Notes on a minibinder against Rpo4

The target is DNA-directed RNA polymerase subunit Rpo4 from a Thermoproteota archaeon.

Target sequence: MEEVKGSRRPISLPEAKEILDRVWSTREEEDLEITQRSIRDYVRRFSKINADKARKLVKFLVEEVGISEKHAIQLVNIVPLTRDEIRVFLFKDYPLLTGEKYDEILRALKAAIEAS

Starting binder: QSLFDFLKEQLPSWDDEVIDVVVNIAENRGVAYGIVAKAGGDEEAFEEFLEELVNVVLPEASEEKKEEFKEMLKEQVEYEINN

Folding the sequences together gives this model.
Amino acid sequence: MEEVKGSRRPISLPEAKEILDRVWSTREEEDLEITQRSIRDYVRRFSKINADKARKLVKFLVEEVGISEKHAIQLVNIVPLTRDEIRVFLFKDYPLLTGEKYDEILRALKAAIEAS
Amino acid sequence: QSLFDFLKEQLPSWDDEVIDVVVNIAENRGVAYGIVAKAGGDEEAFEEFLEELVNVVLPEASEEKKEEFKEMLKEQVEYEINN
Repeated sequence: MEEVKGSRRPISLPEAKEILDRVWSTREEEDLEITQRSIRDYVRRFSKINADKARKLVKFLVEEVGISEKHAIQLVNIVPLTRDEIRVFLFKDYPLLTGEKYDEILRALKAAIEAS
Repeated sequence: QSLFDFLKEQLPSWDDEVIDVVVNIAENRGVAYGIVAKAGGDEEAFEEFLEELVNVVLPEASEEKKEEFKEMLKEQVEYEINN
């Protein structure tokens, strides 16, 4: 099955936060609907790094590590902080990824969360 | 019916851009939880994620519509994991 109608490239949670903050930037807190507040707060709770850093991290993972944008966005959204957690997401499609590459991914994720 | 079209029906006053953001969040997080569950991990966490998310996105919807949302998301997640 192809992508859902209204097809879109995947976005990271930090990018989702950026979009919602922009779209609702002129609204007073009391003017937001219950549902609007609910999703904004959800995204803020789970967005672990800022959007600029998220975009740079996705680019690094794709260009330097060599994983797909889809997998890079999964890692940015979850920010797994151990090799074993990272492997859960990558091993099926990247069975030959070296320990050095896993360490590189881990260092990048840790650096991104600390700078946030 | 796609999750996008479903949410447009449930949230008709929302901009398409915001609906798209919500769909992206649901699918990306859903796939992550689904991958962990299939790897022999925490299947309960996947169900908890679905329940939390539906109450975030559609807090005032009927139980029937909440179940419909969760079912559609499960189907999309399974499709994405397998394709």

The structures here are computed, so every effect on binding is a prediction rather than a measurement.

Trial 1 makes E17K in the binder's helix 2, and predicted binding is weaker. Both side chains lie against target I19, but only glutamate forms a salt bridge with target R22. Replacing that attraction with two like charges probably explains the loss. The starting design remains the parent, the best design so far on which each trial builds.

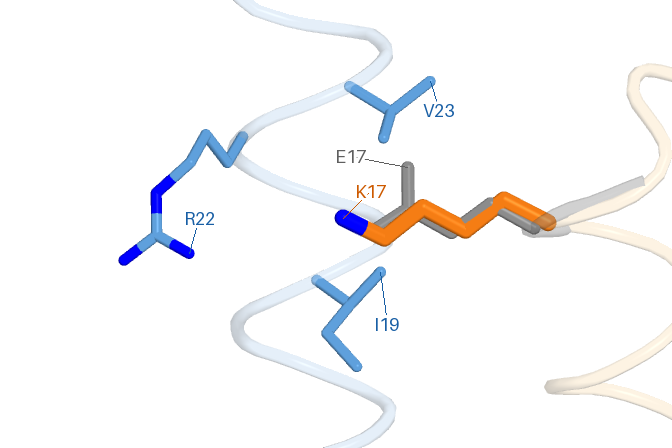
E17K, with the old side chain in gray, the new one in orange, and target I19, R22 and V23 in blue. The close-ups each come from a single predicted structure, whose polar contacts are dashed; the text counts only contacts that most of the models share.

Trial 2, E17I/N24E/E52H, is far inferior to the parent by the score. It replaces the residues that form salt bridges with target R22 and R45 and a hydrogen bond to the backbone of target I11. The variant cannot be placed reliably on the target, so its new contacts are unknown, and no single edit can be blamed.

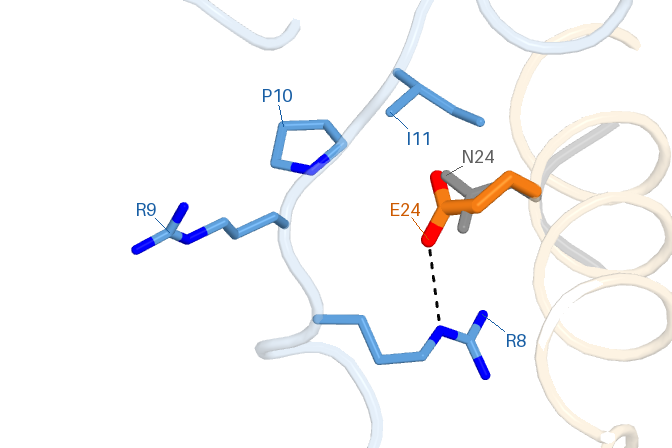
N24E beside target R8, R9, P10 and I11.

Trial 3 makes V56A in helix 3, which is expected to help. Valine rests against target S38, I39 and Y42. Alanine keeps the Y42 contact and hydrogen-bonds to S38 through its backbone, suggesting that a smaller side chain lets the main chain settle closer. Binder W14 also switches its hydrogen bond from target E33 to T35. V56A is carried forward.

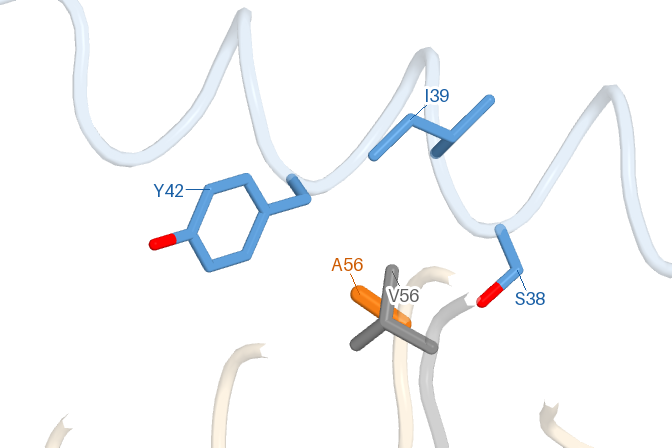
V56A with target S38, I39 and Y42.

Trial 4 combines L11I/L53Q/E80K, and predicted binding is much weaker. Binder Q53 adds a hydrogen bond to target Y42, which leucine simply packed against. Meanwhile, loop position 11 loosens from target T35, and position 80 loses its faint contact with target K70. Giving up the nonpolar leucine may matter, but the edits are not separated here.

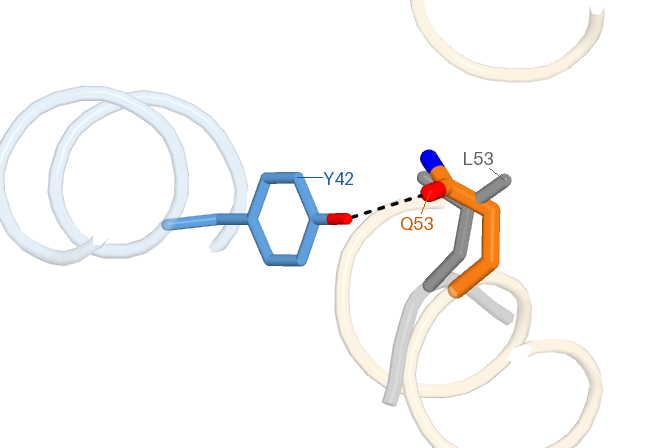
L53Q next to target Y42.

Trial 5, Y33F in helix 2, is about level with the parent by the score. Either ring sits against target I78, so the hydroxyl appears to contribute little here. The parent keeps tyrosine.

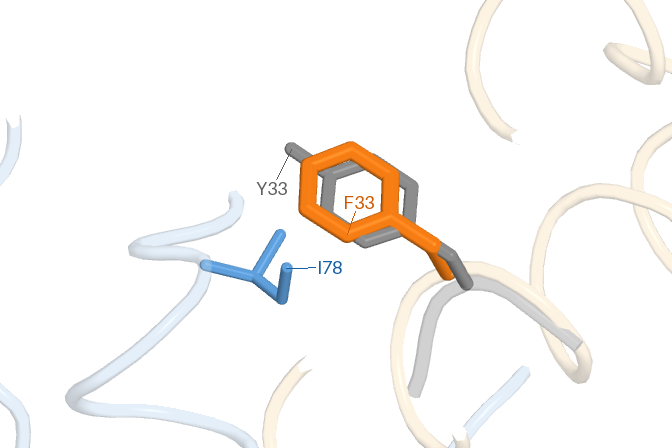
Y33F beside target I78.

In trial 6, R29Q in helix 2 gives stronger predicted binding. Arginine touches target L13 and N77 and hydrogen-bonds to target Y42 and the N77 backbone. Glutamine gives up N77, keeps the other interactions and also packs against Y42. A shorter, neutral side chain may suit this partly hydrophobic patch better. Nearby, binder N28 gains a hydrogen bond to the backbone of target I11. R29Q joins V56A in the parent.

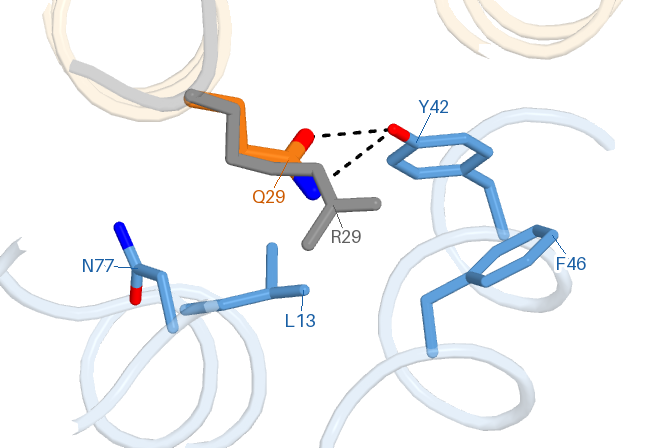
R29Q among target L13, Y42, F46 and N77.

Trial 7 puts L53E into helix 3 and is expected to hurt. Leucine lies against target Y42, whereas glutamate only grazes it, and binder Q29 loses its hydrogen bond to the same tyrosine. A carboxylate is probably a poor substitute for a nonpolar surface beside this ring.

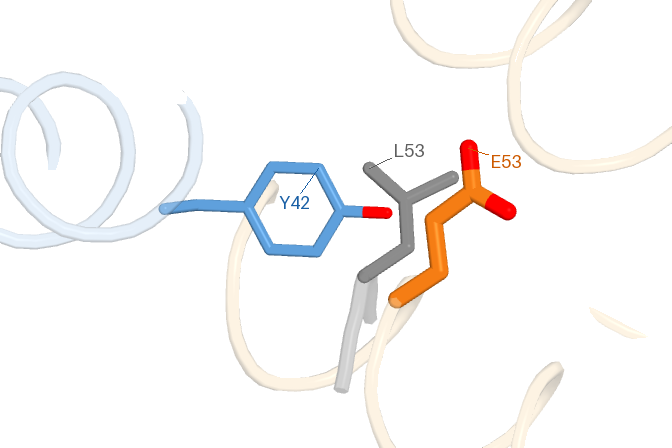
L53E with target Y42.

Trial 8, A32N in helix 2, is inferior by the score. Asparagine retains alanine's contacts with target Q74 and I78 and also reaches target F89. The contacts alone do not explain the decline, though placing an amide among hydrophobic residues may carry a cost.

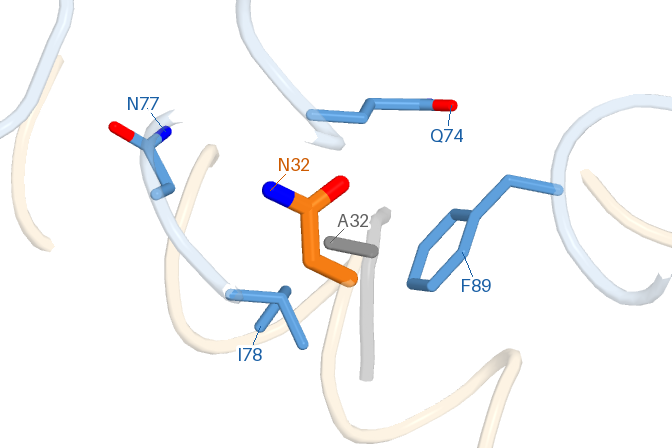
A32N among target Q74, N77, I78 and F89.

Trial 9 makes N28D in helix 2, and predicted binding weakens. Aspartate preserves the contact with target P10 and the hydrogen bond to the backbone of target I11. However, binder N24 loses its own bond to that backbone, and binder A32 leaves target Q74. These losses may outweigh a new salt bridge between binder E80 and target R8 in this parent.

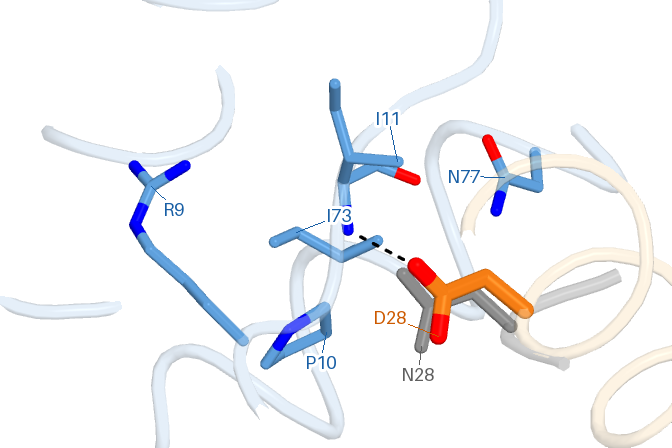
N28D near target P10, I11, I73 and N77.

With L53K in trial 10, predicted binding is much weaker. Lysine still lies against target Y42 and adds a hydrogen bond to it, while binder Y33 loses contact with target I78. Since either charge at position 53 fares poorly, leucine's nonpolar character seems to matter more than an extra hydrogen bond.

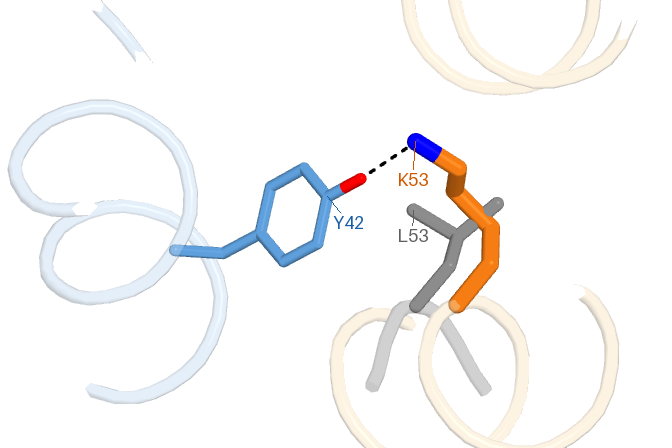
L53K beside target Y42.

Trial 11, N28Q, is expected to make little difference. Glutamine stays against target P10 and trades the hydrogen bond to the target I11 backbone for contact with target I73. The two changes may offset each other, and the edit is not kept.

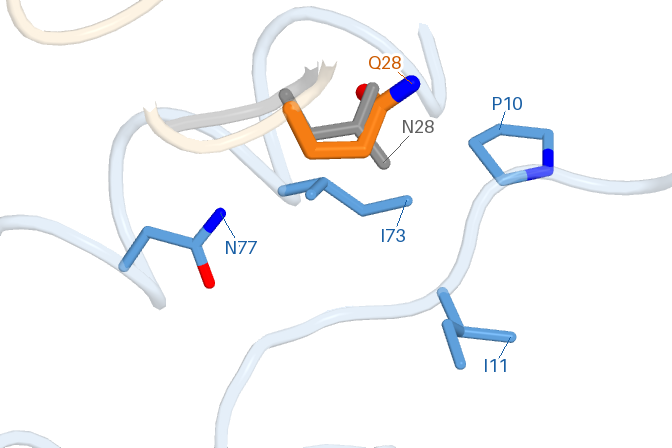
N28Q with target P10, I11, I73 and N77.

Trial 12 combines L3H/A32N/Y33F and leaves predicted binding about the same. Position 3, in helix 1, has no lasting target contact before or after. Binder N32 again reaches target F89, while the ring at position 33 leaves target I78 and only brushes Y42. The cost of A32N alone is not apparent in this combination, for reasons the contacts do not reveal. The parent stands.

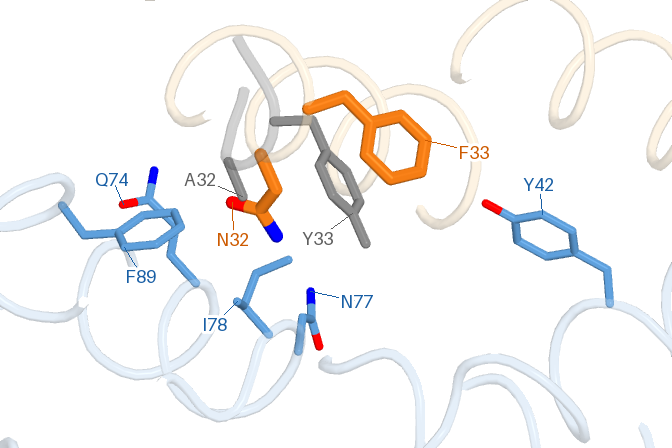
A32N and Y33F near target Y42, Q74, I78 and F89.

Trial 13, A32R/I35L/E60S, is far inferior by the score. Position 32 trades target Q74 for F89, position 35 loses target V88, and loop position 60 lets go of target I34. Binder V36 also loses target F89, and binder A56 loses its bond to target S38. A bulky, charged arginine may disturb the hydrophobic patch, but any of the edits could contribute.

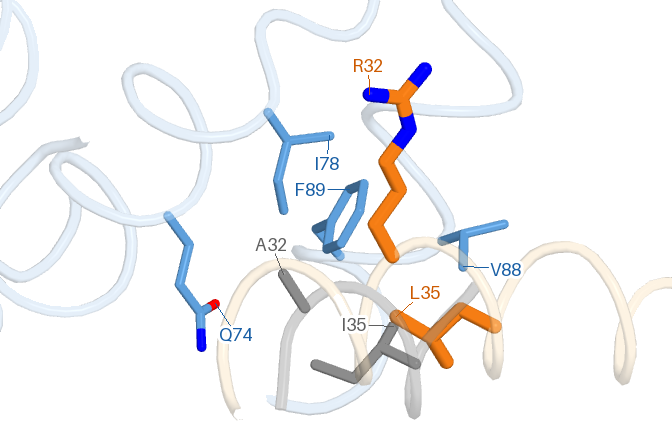
A32R and I35L with target Q74, I78, V88 and F89.

Trial 14 makes V31Y in helix 2, and predicted binding is essentially unchanged. Valine scarcely reaches target Q74, whereas tyrosine lies against both Q74 and K70. Binder Q29, however, shifts its packing from target L13 and Y42 to N77, which may cancel the gain. The parent keeps valine.

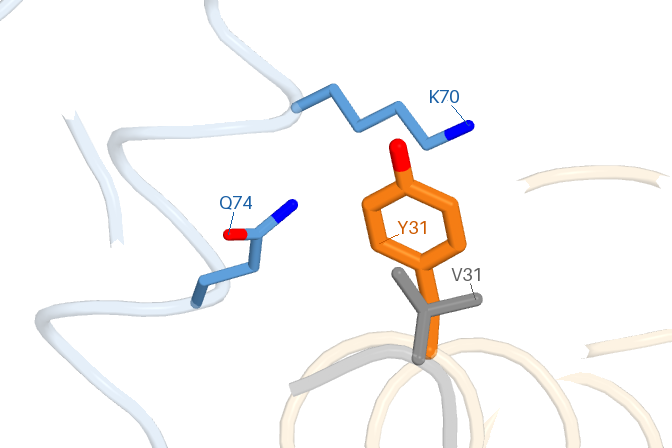
V31Y beside target K70 and Q74.

Trial 15, N28D/E80Q/I81V, is expected to hurt. Position 28 loses its hydrogen bond to the backbone of target I11 and retains only glancing contacts. The two helix 4 positions have little contact with the target before or after. The outcome resembles that of N28D alone, although the other edits may contribute.

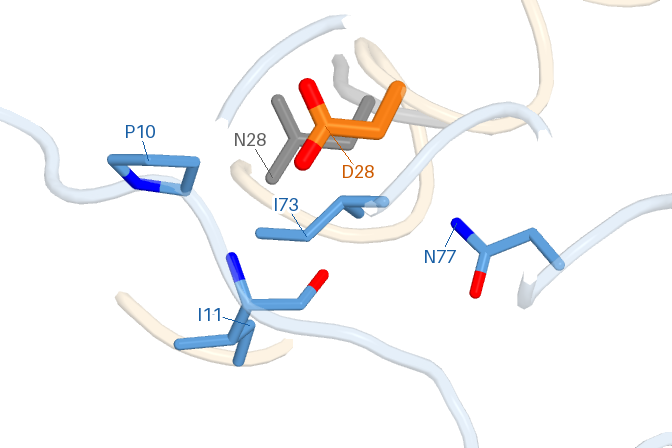
N28D among target P10, I11, I73 and N77.

Trial 16, D15S/N28D/F49H, is superior by the score. In helix 3, F49 only skims target Y42, whereas H49 hydrogen-bonds to it and packs against both Y42 and target F46. Loop position 15 has no stable target contact in either form, and binder D28 lacks the bond that N28 made to target I11. Because N28D alone is unfavorable, histidine's polar ring is a plausible source of the gain, but no variant isolates it. All three edits enter the parent.

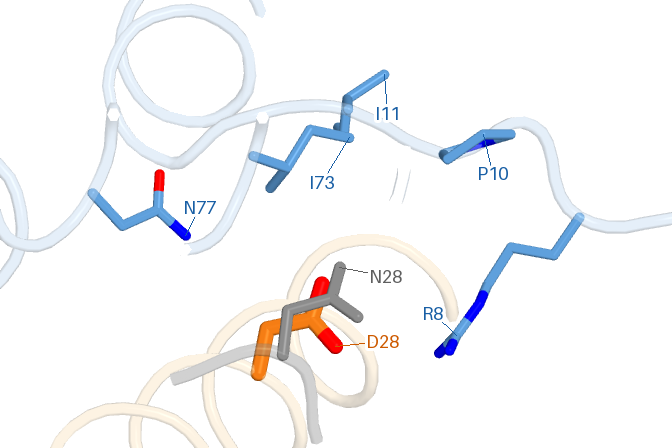
N28D with target R8, P10, I11, I73 and N77.

Trial 17 makes L11H/V31Y/L53G, and predicted binding is far weaker. Binder H11 sits more firmly on target T35, and binder Y31 again meets target K70 and Q74. Glycine leaves position 53 hardly touching target Y42, and binder Q29 and H49 both lose their hydrogen bonds to that tyrosine. Loss of leucine's support is a likely cause, though it is not tested separately.

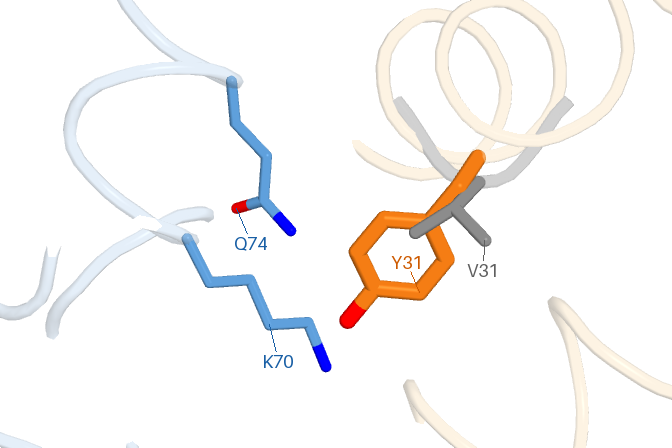
V31Y near target K70 and Q74.

Trial 18, E27A in helix 2, is expected neither to help nor to hurt appreciably. The salt bridge with target R8 gives way to simple packing, while binder N24 gains a hydrogen bond to R8 that may compensate. The parent is retained.

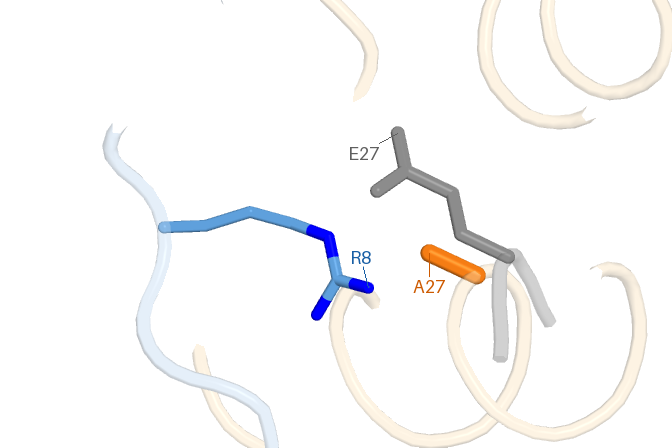
E27A next to target R8.

The best design is the one from trial 16, carrying D15S/N28D/R29Q/F49H/V56A. Its predicted binding is far stronger than that of the starting design, and its interface is modeled with confidence.

Final binder: QSLFDFLKEQLPSWSDEVIDVVVNIAEDQGVAYGIVAKAGGDEEAFEEHLEELVNAVLPEASEEKKEEFKEMLKEQVEYEINN

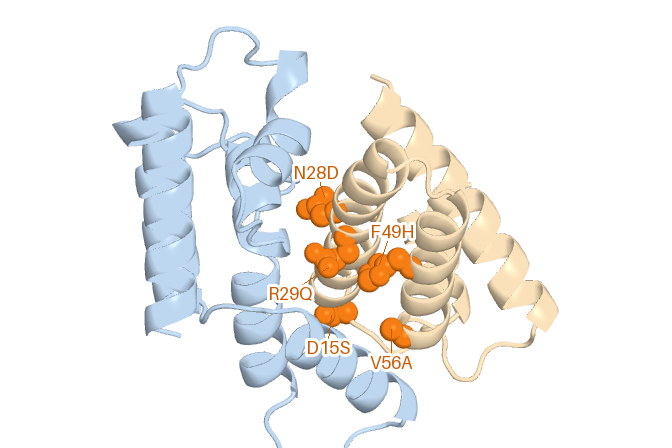
The final complex, with the target in pale blue, the binder in pale orange and the side chains that differ from the start as orange spheres.

The predictions favor a binder that surrounds target Y42 with uncharged side chains. Binder Q29 and H49 supply hydrogen bonds and packing, although H49 is tested only in combination. Binder L53 provides a nonpolar surface, and a small alanine at position 56 appears to let the backbone reach target S38.

Along helix 2, the favored design is largely hydrophobic. Binder V21, V22 and I25 cover target L13, A16, I19, L20 and I39, while binder A32, Y33, I35 and V36 cover target I78, V88 and F89. Binder W14 lies against target W24, T35, Q36 and I39, and binder E52 pairs with target R45. Several of these positions are never varied, so their roles rest on the modeled contacts alone.

Binder positions 27, 31 and 33 tolerate the single edits tried, and position 28 accepts glutamine, though aspartate alone is disfavored there. The predictions argue against lysine at position 17, larger polar residues at position 32 in most settings and, above all, a charged replacement for L53, even one that adds a hydrogen bond.